The target is a TNase-like domain-containing protein from a Gammaproteobacteria bacterium.

Target sequence: MLIKNNILSGVKPFFFIAFGVMAYSSAALSEYVPFPGKLKVRLVNIEAANVVNVNFETWPGFGRTLRVTLPDVVLPGSSEKPAACELELANKALDLTTKYLKSANEISLVDVQMETSADTDVVTAVYTEKGSLVQALQKKGLARSSSIDAKKPWCK

Starting nanobody, numbered sequentially along the chain: QVQLQESGGGLVQPGGSLRLSCSASGSVYGISVMGWYRQALGKQRELVANIYYLGSTKYIDSVKGRFTISRDNAKNMVYLQMNSLKPEDTAVYFCNAVRIGAGGRGRRYDYWGQGTQVTVSS

Predicted structure:
Amino acid sequence: MLIKNNILSGVKPFFFIAFGVMAYSSAALSEYVPFPGKLKVRLVNIEAANVVNVNFETWPGFGRTLRVTLPDVVLPGSSEKPAACELELANKALDLTTKYLKSANEISLVDVQMETSADTDVVTAVYTEKGSLVQALQKKGLARSSSIDAKKPWCK
Amino acid sequence: QVQLQESGGGLVQPGGSLRLSCSASGSVYGISVMGWYRQALGKQRELVANIYYLGSTKYIDSVKGRFTISRDNAKNMVYLQMNSLKPEDTAVYFCNAVRIGAGGRGRRYDYWGQGTQVTVSS
Repeated sequence: MLIKNNILSGVKPFFFIAFGVMAYSSAALSEYVPFPGKLKVRLVNIEAANVVNVNFETWPGFGRTLRVTLPDVVLPGSSEKPAACELELANKALDLTTKYLKSANEISLVDVQMETSADTDVVTAVYTEKGSLVQALQKKGLARSSSIDAKKPWCK
Repeated sequence: QVQLQESGGGLVQPGGSLRLSCSASGSVYGISVMGWYRQALGKQRELVANIYYLGSTKYIDSVKGRFTISRDNAKNMVYLQMNSLKPEDTAVYFCNAVRIGAGGRGRRYDYWGQGTQVTVSS
């Protein structure tokens, strides 16, 4: 009762939430600008068929290296001891990623998003002038959607 | 599983050279990083040099200009050429390989050799 009346007139005062609660968050993290759309990058290394290291400038004179994981796919060779036939597929997938990216005239990321300005690991699509790397892998049977076929064996 | 076997260690005088070799066998696909670490008596194991899948290298400052890491992907070999050796280079040298399992965010698997002794003394 007494609180209701005081709260109604003083809801915005300083002690009130409006000041503290609004200061959070994304606003502070938004000083690290996400890159919507196409971001051209340079290939630095390949860790796995679905994990690559790329570089680009975030500011004039400041290069940045990201570890990029392809979204929503499973690939052969994810376990410590893959079967022999899975090893063959894993090698083919790595070869495809390597050739696809090393022969490319342009490599780009699409709609890069990060939780913080300190993030160096991102999950995003990778493209060349020939199209999506994920689709190239899937077309050859070297990657699958993680939402549909994650548990299917790679070998009979 | 990847098995690593080092060779090429031994006793050498200051200013001398040695070449370490490491062969990888077993499930040797997709080795993203190979490297050499060393552990001197009473000290922690430390990185010496790495070589990455696409060929770039990293060295600790104390060996830059004296040591060269190289890799032969066709033979699954990594080498460490050690020149101008100093007594402080005395250690057991371990070969390391890092495989990233494809899928998800790429689980890291580290493999180690048993080590080879390098002794630099007058």

All structures and binding effects here are computed estimates that experiments would still need to confirm.

## Mutant 1: G30A+Y109N

Q: The binder's G30, in CDR1, grazes target E47, N91 and L94. Its Y109, in CDR3, rests against target S79 and E80 and hydrogen-bonds to the backbone of S78 and E80. How is predicted binding affected by G30A+Y109N?

A: Very negatively. No reliable bound structure emerges, and the starting design remains the current lead. Asparagine may be too short to replace the tyrosine ring, or alanine may restrict a bend that glycine allows, but the two effects cannot be separated.

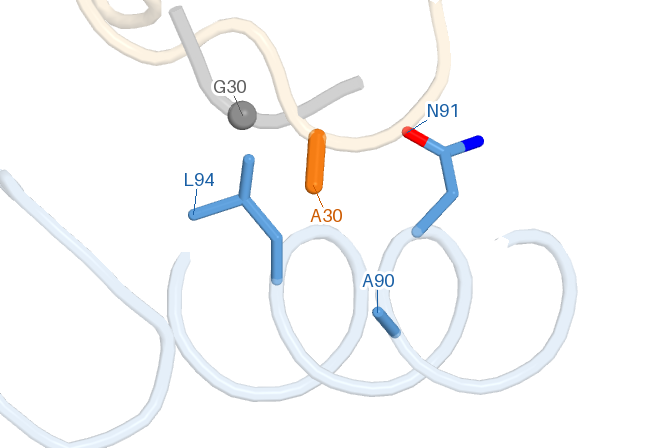
G30A near target A90, N91 and L94, with the old side chain gray, the new one orange and target residues blue. Throughout, dashed lines are the polar contacts of just the one model drawn; a bond that most other predictions lack is treated as absent in the text.

## Mutant 2: S32T

Q: S32, in the binder's CDR1, sits against target E47. Should S32T be avoided?

A: No, it boosts predicted binding and becomes the current lead. T32 keeps that contact, hydrogen-bonds to E47's backbone and reaches target L94. Threonine's extra methyl group probably adds nonpolar contact while steadying the hydroxyl. Elsewhere, binder R99 shifts its packing from target E80 to P82, and binder R105 forms a salt bridge with target D121.

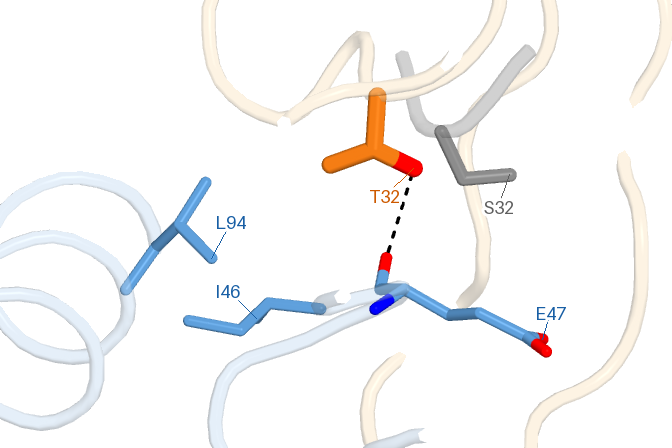
S32T beside target I46, E47 and L94.

## Mutant 3: Y29F+G30D

Q: In CDR1, binder Y29 lies against L87 and N91 on a target helix, while binder G30 brushes N91 and L94. If we make Y29F+G30D, do we lose predicted affinity?

A: No, we gain it, and both mutations enter the current lead. F29 keeps the old contacts and adds target E88, while D30 only skims L87, A90, N91 and L94. Binder R105 loses its salt bridge. The ring may settle better without its hydroxyl, though this mutant alone cannot say which mutation helps.

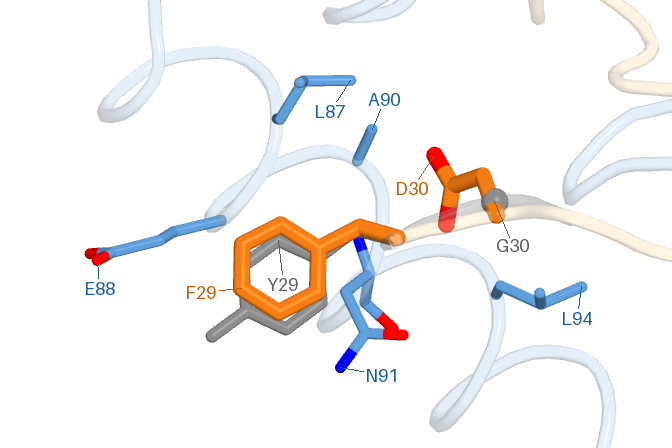
Y29F+G30D along target L87, E88, A90, N91 and L94.

## Mutant 4: D30G

Q: Binder D30 makes only glancing contact with target L87, A90, N91 and L94. Statement: D30G would impair predicted recognition of the target. True?

A: Not true; it stays about steady, and the current lead keeps D30. The restored glycine just brushes target N91 and L94. Since the aspartate seems dispensable, Y29F probably supplied the previous gain.

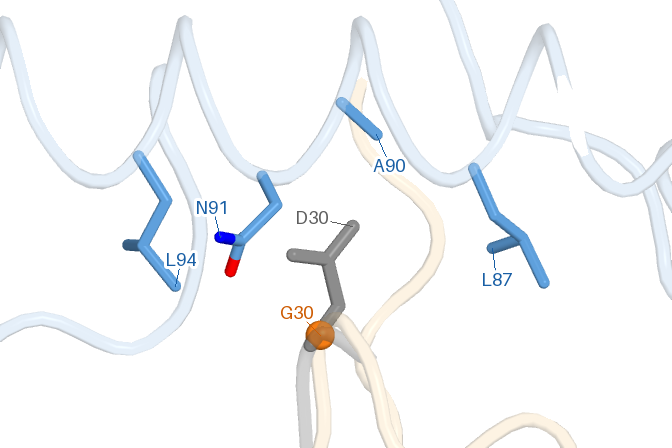
D30G near target L87, A90, N91 and L94.

## Mutant 5: I100M

Q: I100, in the binder's CDR3, nestles against target E47 and A48. If I100M went into the binder, would the modelled complex be more or less stable?

A: Less stable, so I100 stays. M100 touches E47 but not A48, and binder A102 loses its backbone hydrogen bonds to target G77 and S78. Binder R105 regains the D121 salt bridge and touches target T69, without making up the difference. Isoleucine branches right next to the backbone and may brace CDR3 in a way flexible methionine cannot.

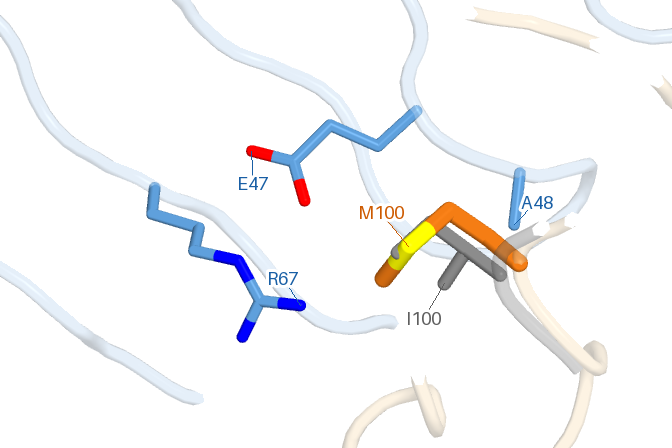
I100M beside target E47, A48 and R67.

## Mutant 6: R99I

Q: The binder's R99, in CDR3, hydrogen-bonds to the backbone of target G77, S79 and E80 and leans on P82. How is predicted binding affected by R99I?

A: Very negatively, and R99 is kept. The mutant has no dependable modelled placement on the target. Arginine can donate hydrogen bonds to several backbone carbonyls at once, whereas isoleucine's side chain donates none, which likely leaves this target loop unanchored.

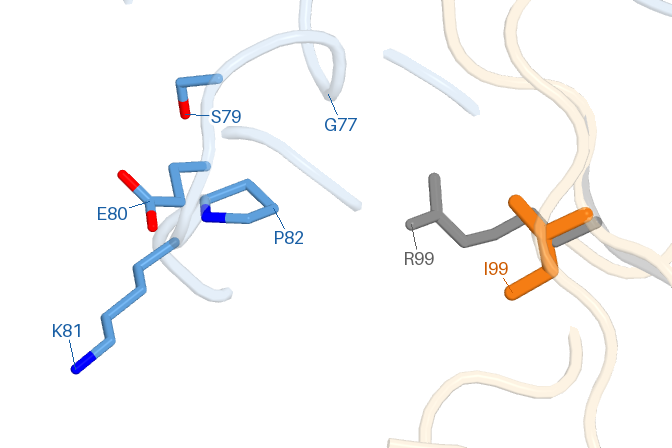
R99I at the target loop containing G77, S79, E80, K81 and P82.

## Mutant 7: L54E+A102Y

Q: Binder L54, in CDR2, covers L43, N45 and I46 on a target strand, and its backbone hydrogen-bonds to N45. Binder A102, in CDR3, touches target L75 and pairs backbone to backbone with G77 and S78. Should L54E+A102Y be avoided?

A: Yes, predicted binding drops sharply, and neither mutation is kept. No convincing complex is found. Glutamate puts a charge on a largely nonpolar patch, and tyrosine may crowd the closely paired loops. Either or both could be responsible.

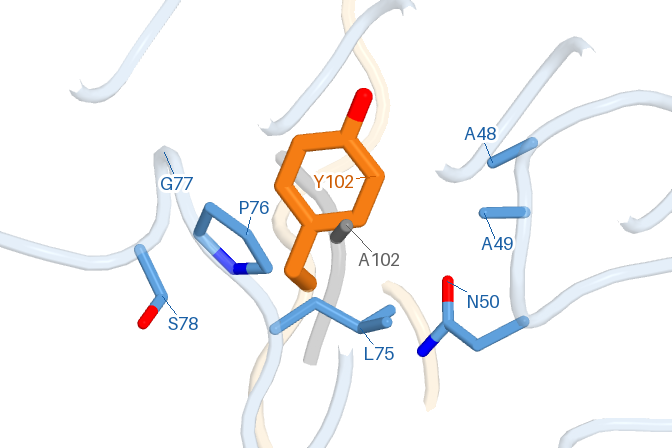
A102Y among target A48, N50 and L75 to S78.

## Mutant 8: A102T

Q: Binder A102 has just a methyl side chain where it meets target L75 and pairs with the G77 and S78 backbone. If we make A102T, do we lose predicted affinity?

A: No, we gain it, and T102 joins the current lead. It keeps the L75 contact and the G77 pairing, and hydrogen-bonds to the backbone of target L75, P76 and S78. It also touches target N50 and bonds to it through its own backbone. A small side chain with a hydroxyl seems to suit this loop's exposed backbone.

Nearby, binder R105 recovers its salt bridge with target D121 and bonds to that residue's backbone. Binder G103 and G104 give up their bonds to N50, and binder Y109 its bond to S78.

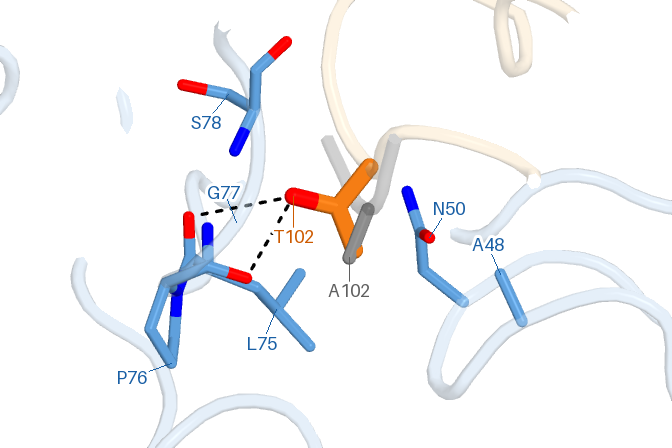
A102T among target A48, N50 and L75 to S78.

## Mutant 9: I100N

Q: Binder I100 presents a branched hydrocarbon to target E47 and A48. Statement: I100N would impair predicted recognition of the target. True?

A: True, and severely, so I100 remains. No trustworthy binding arrangement appears. Asparagine is similar in size, but it is polar and branches farther out, so it probably supplies neither the packing nor the bracing.

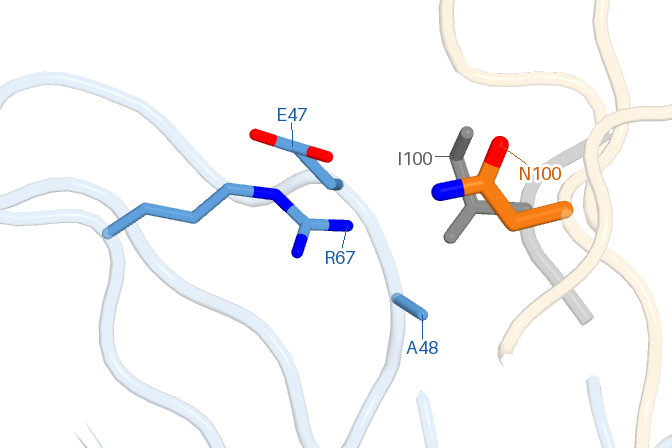
I100N, laid onto the earlier design's pose, near target E47, A48 and R67.

## Mutant 10: I100L

Q: The binder's I100, lying against target E47 and A48, has the same atoms as leucine. If I100L went into the binder, would the modelled complex be more or less stable?

A: Far less stable, and the current lead is unchanged. Again there is no reliable bound structure. With methionine, asparagine and leucine all falling short, the site appears to need isoleucine's particular shape as well as its nonpolar character.

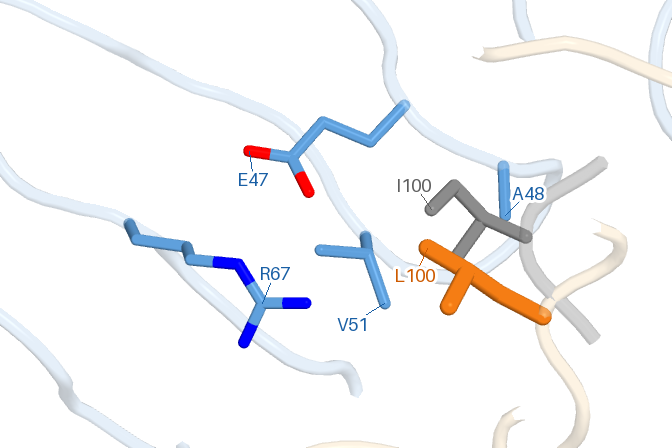
I100L beside target E47, A48, V51 and R67.

## Mutant 11: L54F

Q: Binder L54 rests on target L43, N45 and I46, with a backbone hydrogen bond to N45. How is predicted binding affected by L54F?

A: Very negatively, so L54 stays. F54 still touches N45 and I46 and reaches target T98 and K102, but loses L43 and the hydrogen bond. Binder Y52 gains contact with N45, while binder Y53 loses its backbone bond to N45 and its packing against target I46 and L94. The larger ring seems to fit poorly and shift CDR2 along the target.

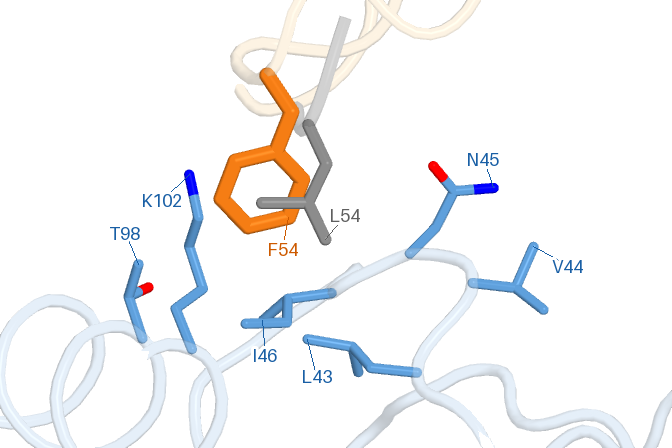
L54F among target L43 to I46, T98 and K102.

## Mutant 12: R99K

Q: The positively charged binder R99 holds the backbone of target G77, S79 and E80 and touches P82. Should R99K be avoided?

A: Yes, predicted binding falls steeply, and R99 is retained. The mutant finds no convincing position on the target. Lysine keeps the charge but is shorter and lacks arginine's broad, flat spread of hydrogen-bond donors. Together with R99I, this suggests that the loop needs that geometry.

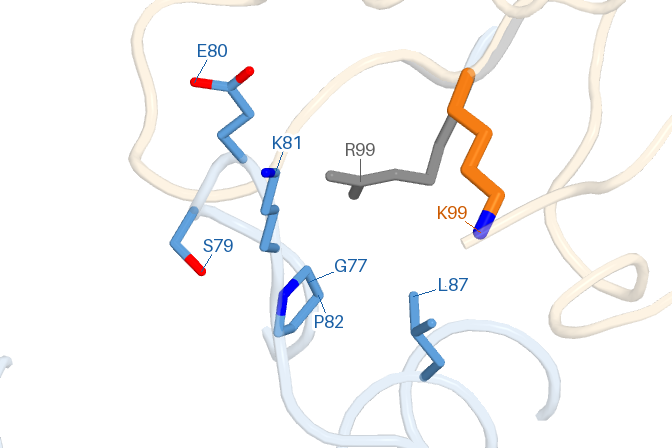
R99K, laid onto the earlier design's pose, near target G77, S79 to P82 and L87.

## Mutant 13: F29L+T102S

Q: Binder F29 lies on target L87, E88 and N91. Binder T102 touches target N50 and L75 and hydrogen-bonds to N50 and along L75 to S78. If we make F29L+T102S, do we lose predicted affinity?

A: No, it is roughly kept, and the current lead stays as it is. L29 lets go of L87, while S102 retains only the L75 contact and backbone pairing with G77 and S78. Binder T32 loses target L94, and binder R105 loses its bond to D121's backbone.

Binder D30, however, now packs against target A90 and N91 and bonds to N91's backbone, which may compensate. Threonine's extra bonds appear not to be essential here, though the two mutations could mask each other.

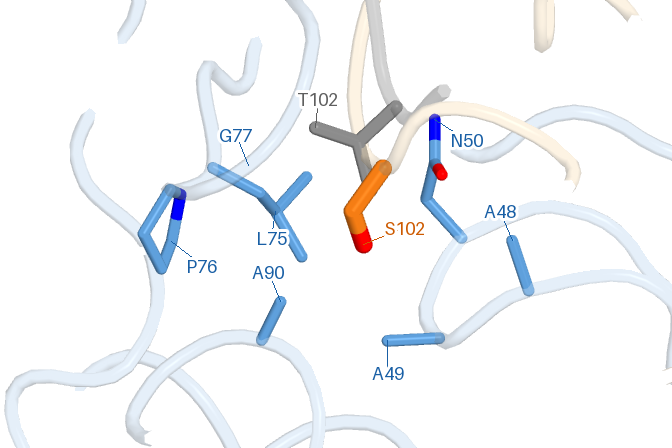
T102S beside target A48, N50 and L75 to G77.

## Mutant 14: G106A

Q: G106, in the binder's CDR3, only grazes target V51 and R67. Statement: G106A would impair predicted recognition of the target. True?

A: True, and greatly, so G106 stays. A106 makes a backbone hydrogen bond to R67, but binder R105 loses its own, along with its salt bridge and hydrogen bond to target D121. Glycine probably permits a loop shape that positions R105, so a residue can matter while making little contact itself.

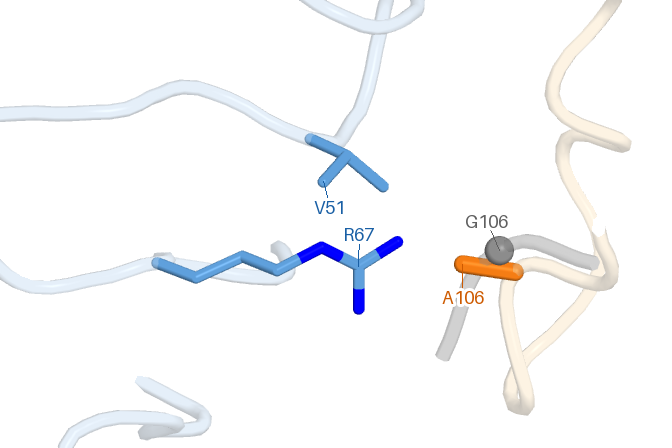
G106A near target V51 and R67.

## Mutant 15: L54T

Q: Binder L54 spans target L43, N45 and I46 and bonds to N45 through its backbone. If L54T went into the binder, would the modelled complex be more or less stable?

A: Much less stable, and L54 is kept. No dependable complex emerges. Threonine is shorter and more polar and may leave the patch poorly covered. Since the bulkier phenylalanine also fared badly, the site seems to favor leucine's size and shape.

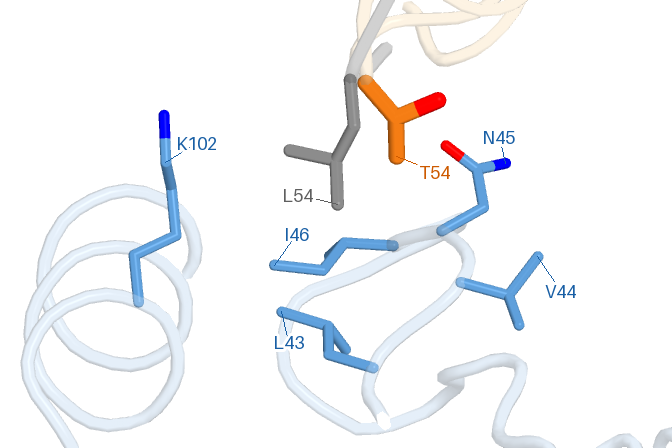
L54T, laid onto the earlier design's pose, near target L43 to I46 and K102.

## Mutant 16: R105E

Q: Binder R105, in CDR3, forms a salt bridge with target D121, bonds to its backbone and touches V123. Its own backbone bonds to target R67. How is predicted binding affected by R105E?

A: Very negatively, so R105 remains. Of those contacts, E105 keeps only the R67 bond, and binder F29 also slips off target E88. Mutant 3 improved despite losing the salt bridge, so the likely added problem here is a negative charge near D121.

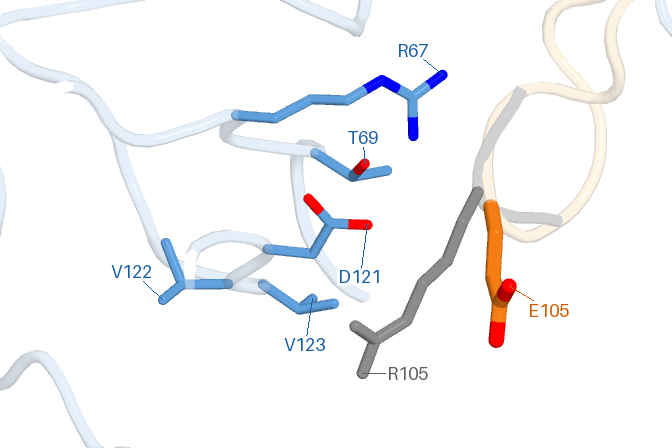
R105E near target R67, T69 and D121 to V123.

## What this target wants

The best design is mutant 8, which carries Y29F+G30D+S32T+A102T. It has a confidently modelled interface and is predicted to bind far better than the starting nanobody.

Final sequence: QVQLQESGGGLVQPGGSLRLSCSASGSVFDITVMGWYRQALGKQRELVANIYYLGSTKYIDSVKGRFTISRDNAKNMVYLQMNSLKPEDTAVYFCNAVRIGTGGRGRRYDYWGQGTQVTVSS

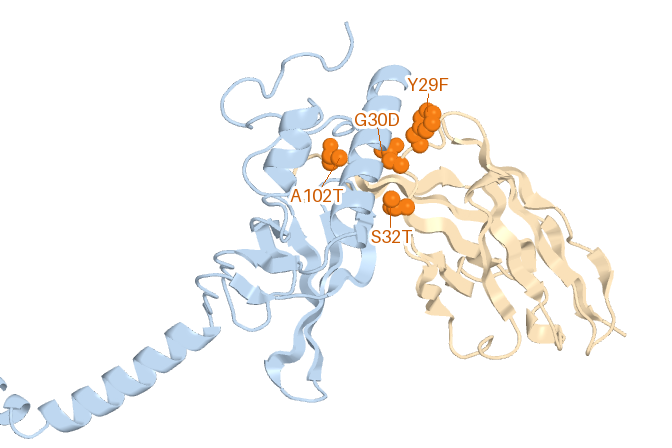
The final complex, with the target pale blue, the binder pale orange and side chains that differ from the start as orange spheres.

In CDR1, the predictions favor a nonpolar side chain at binder position 29 against the target helix, and threonine at 32 to reach target E47 and L94. Position 30 accepts glycine or aspartate. In CDR2, they favor leucine at 54 on the L43 to I46 strand. Beside it, binder Y53 contacts target N45, I46, L94 and T98, though it was never varied.

In CDR3, they favor arginine at 99 and a small hydroxyl-bearing residue at 102, both facing the backbone of the target's L75 to P82 loop. They also favor isoleucine at 100 against target E47 and A48, arginine at 105 near target D121, and glycine at 106. Binder Y109 rests on target S79 and E80 and seems worth keeping, although it was changed only alongside another mutation.

The predictions argue against reversing the charge at 105, adding a side chain at 106, or making position 54 bulkier or more polar. They also argue against seemingly conservative swaps at 99 and 100, where matching charge or hydrophobicity does not appear to replace the original shape.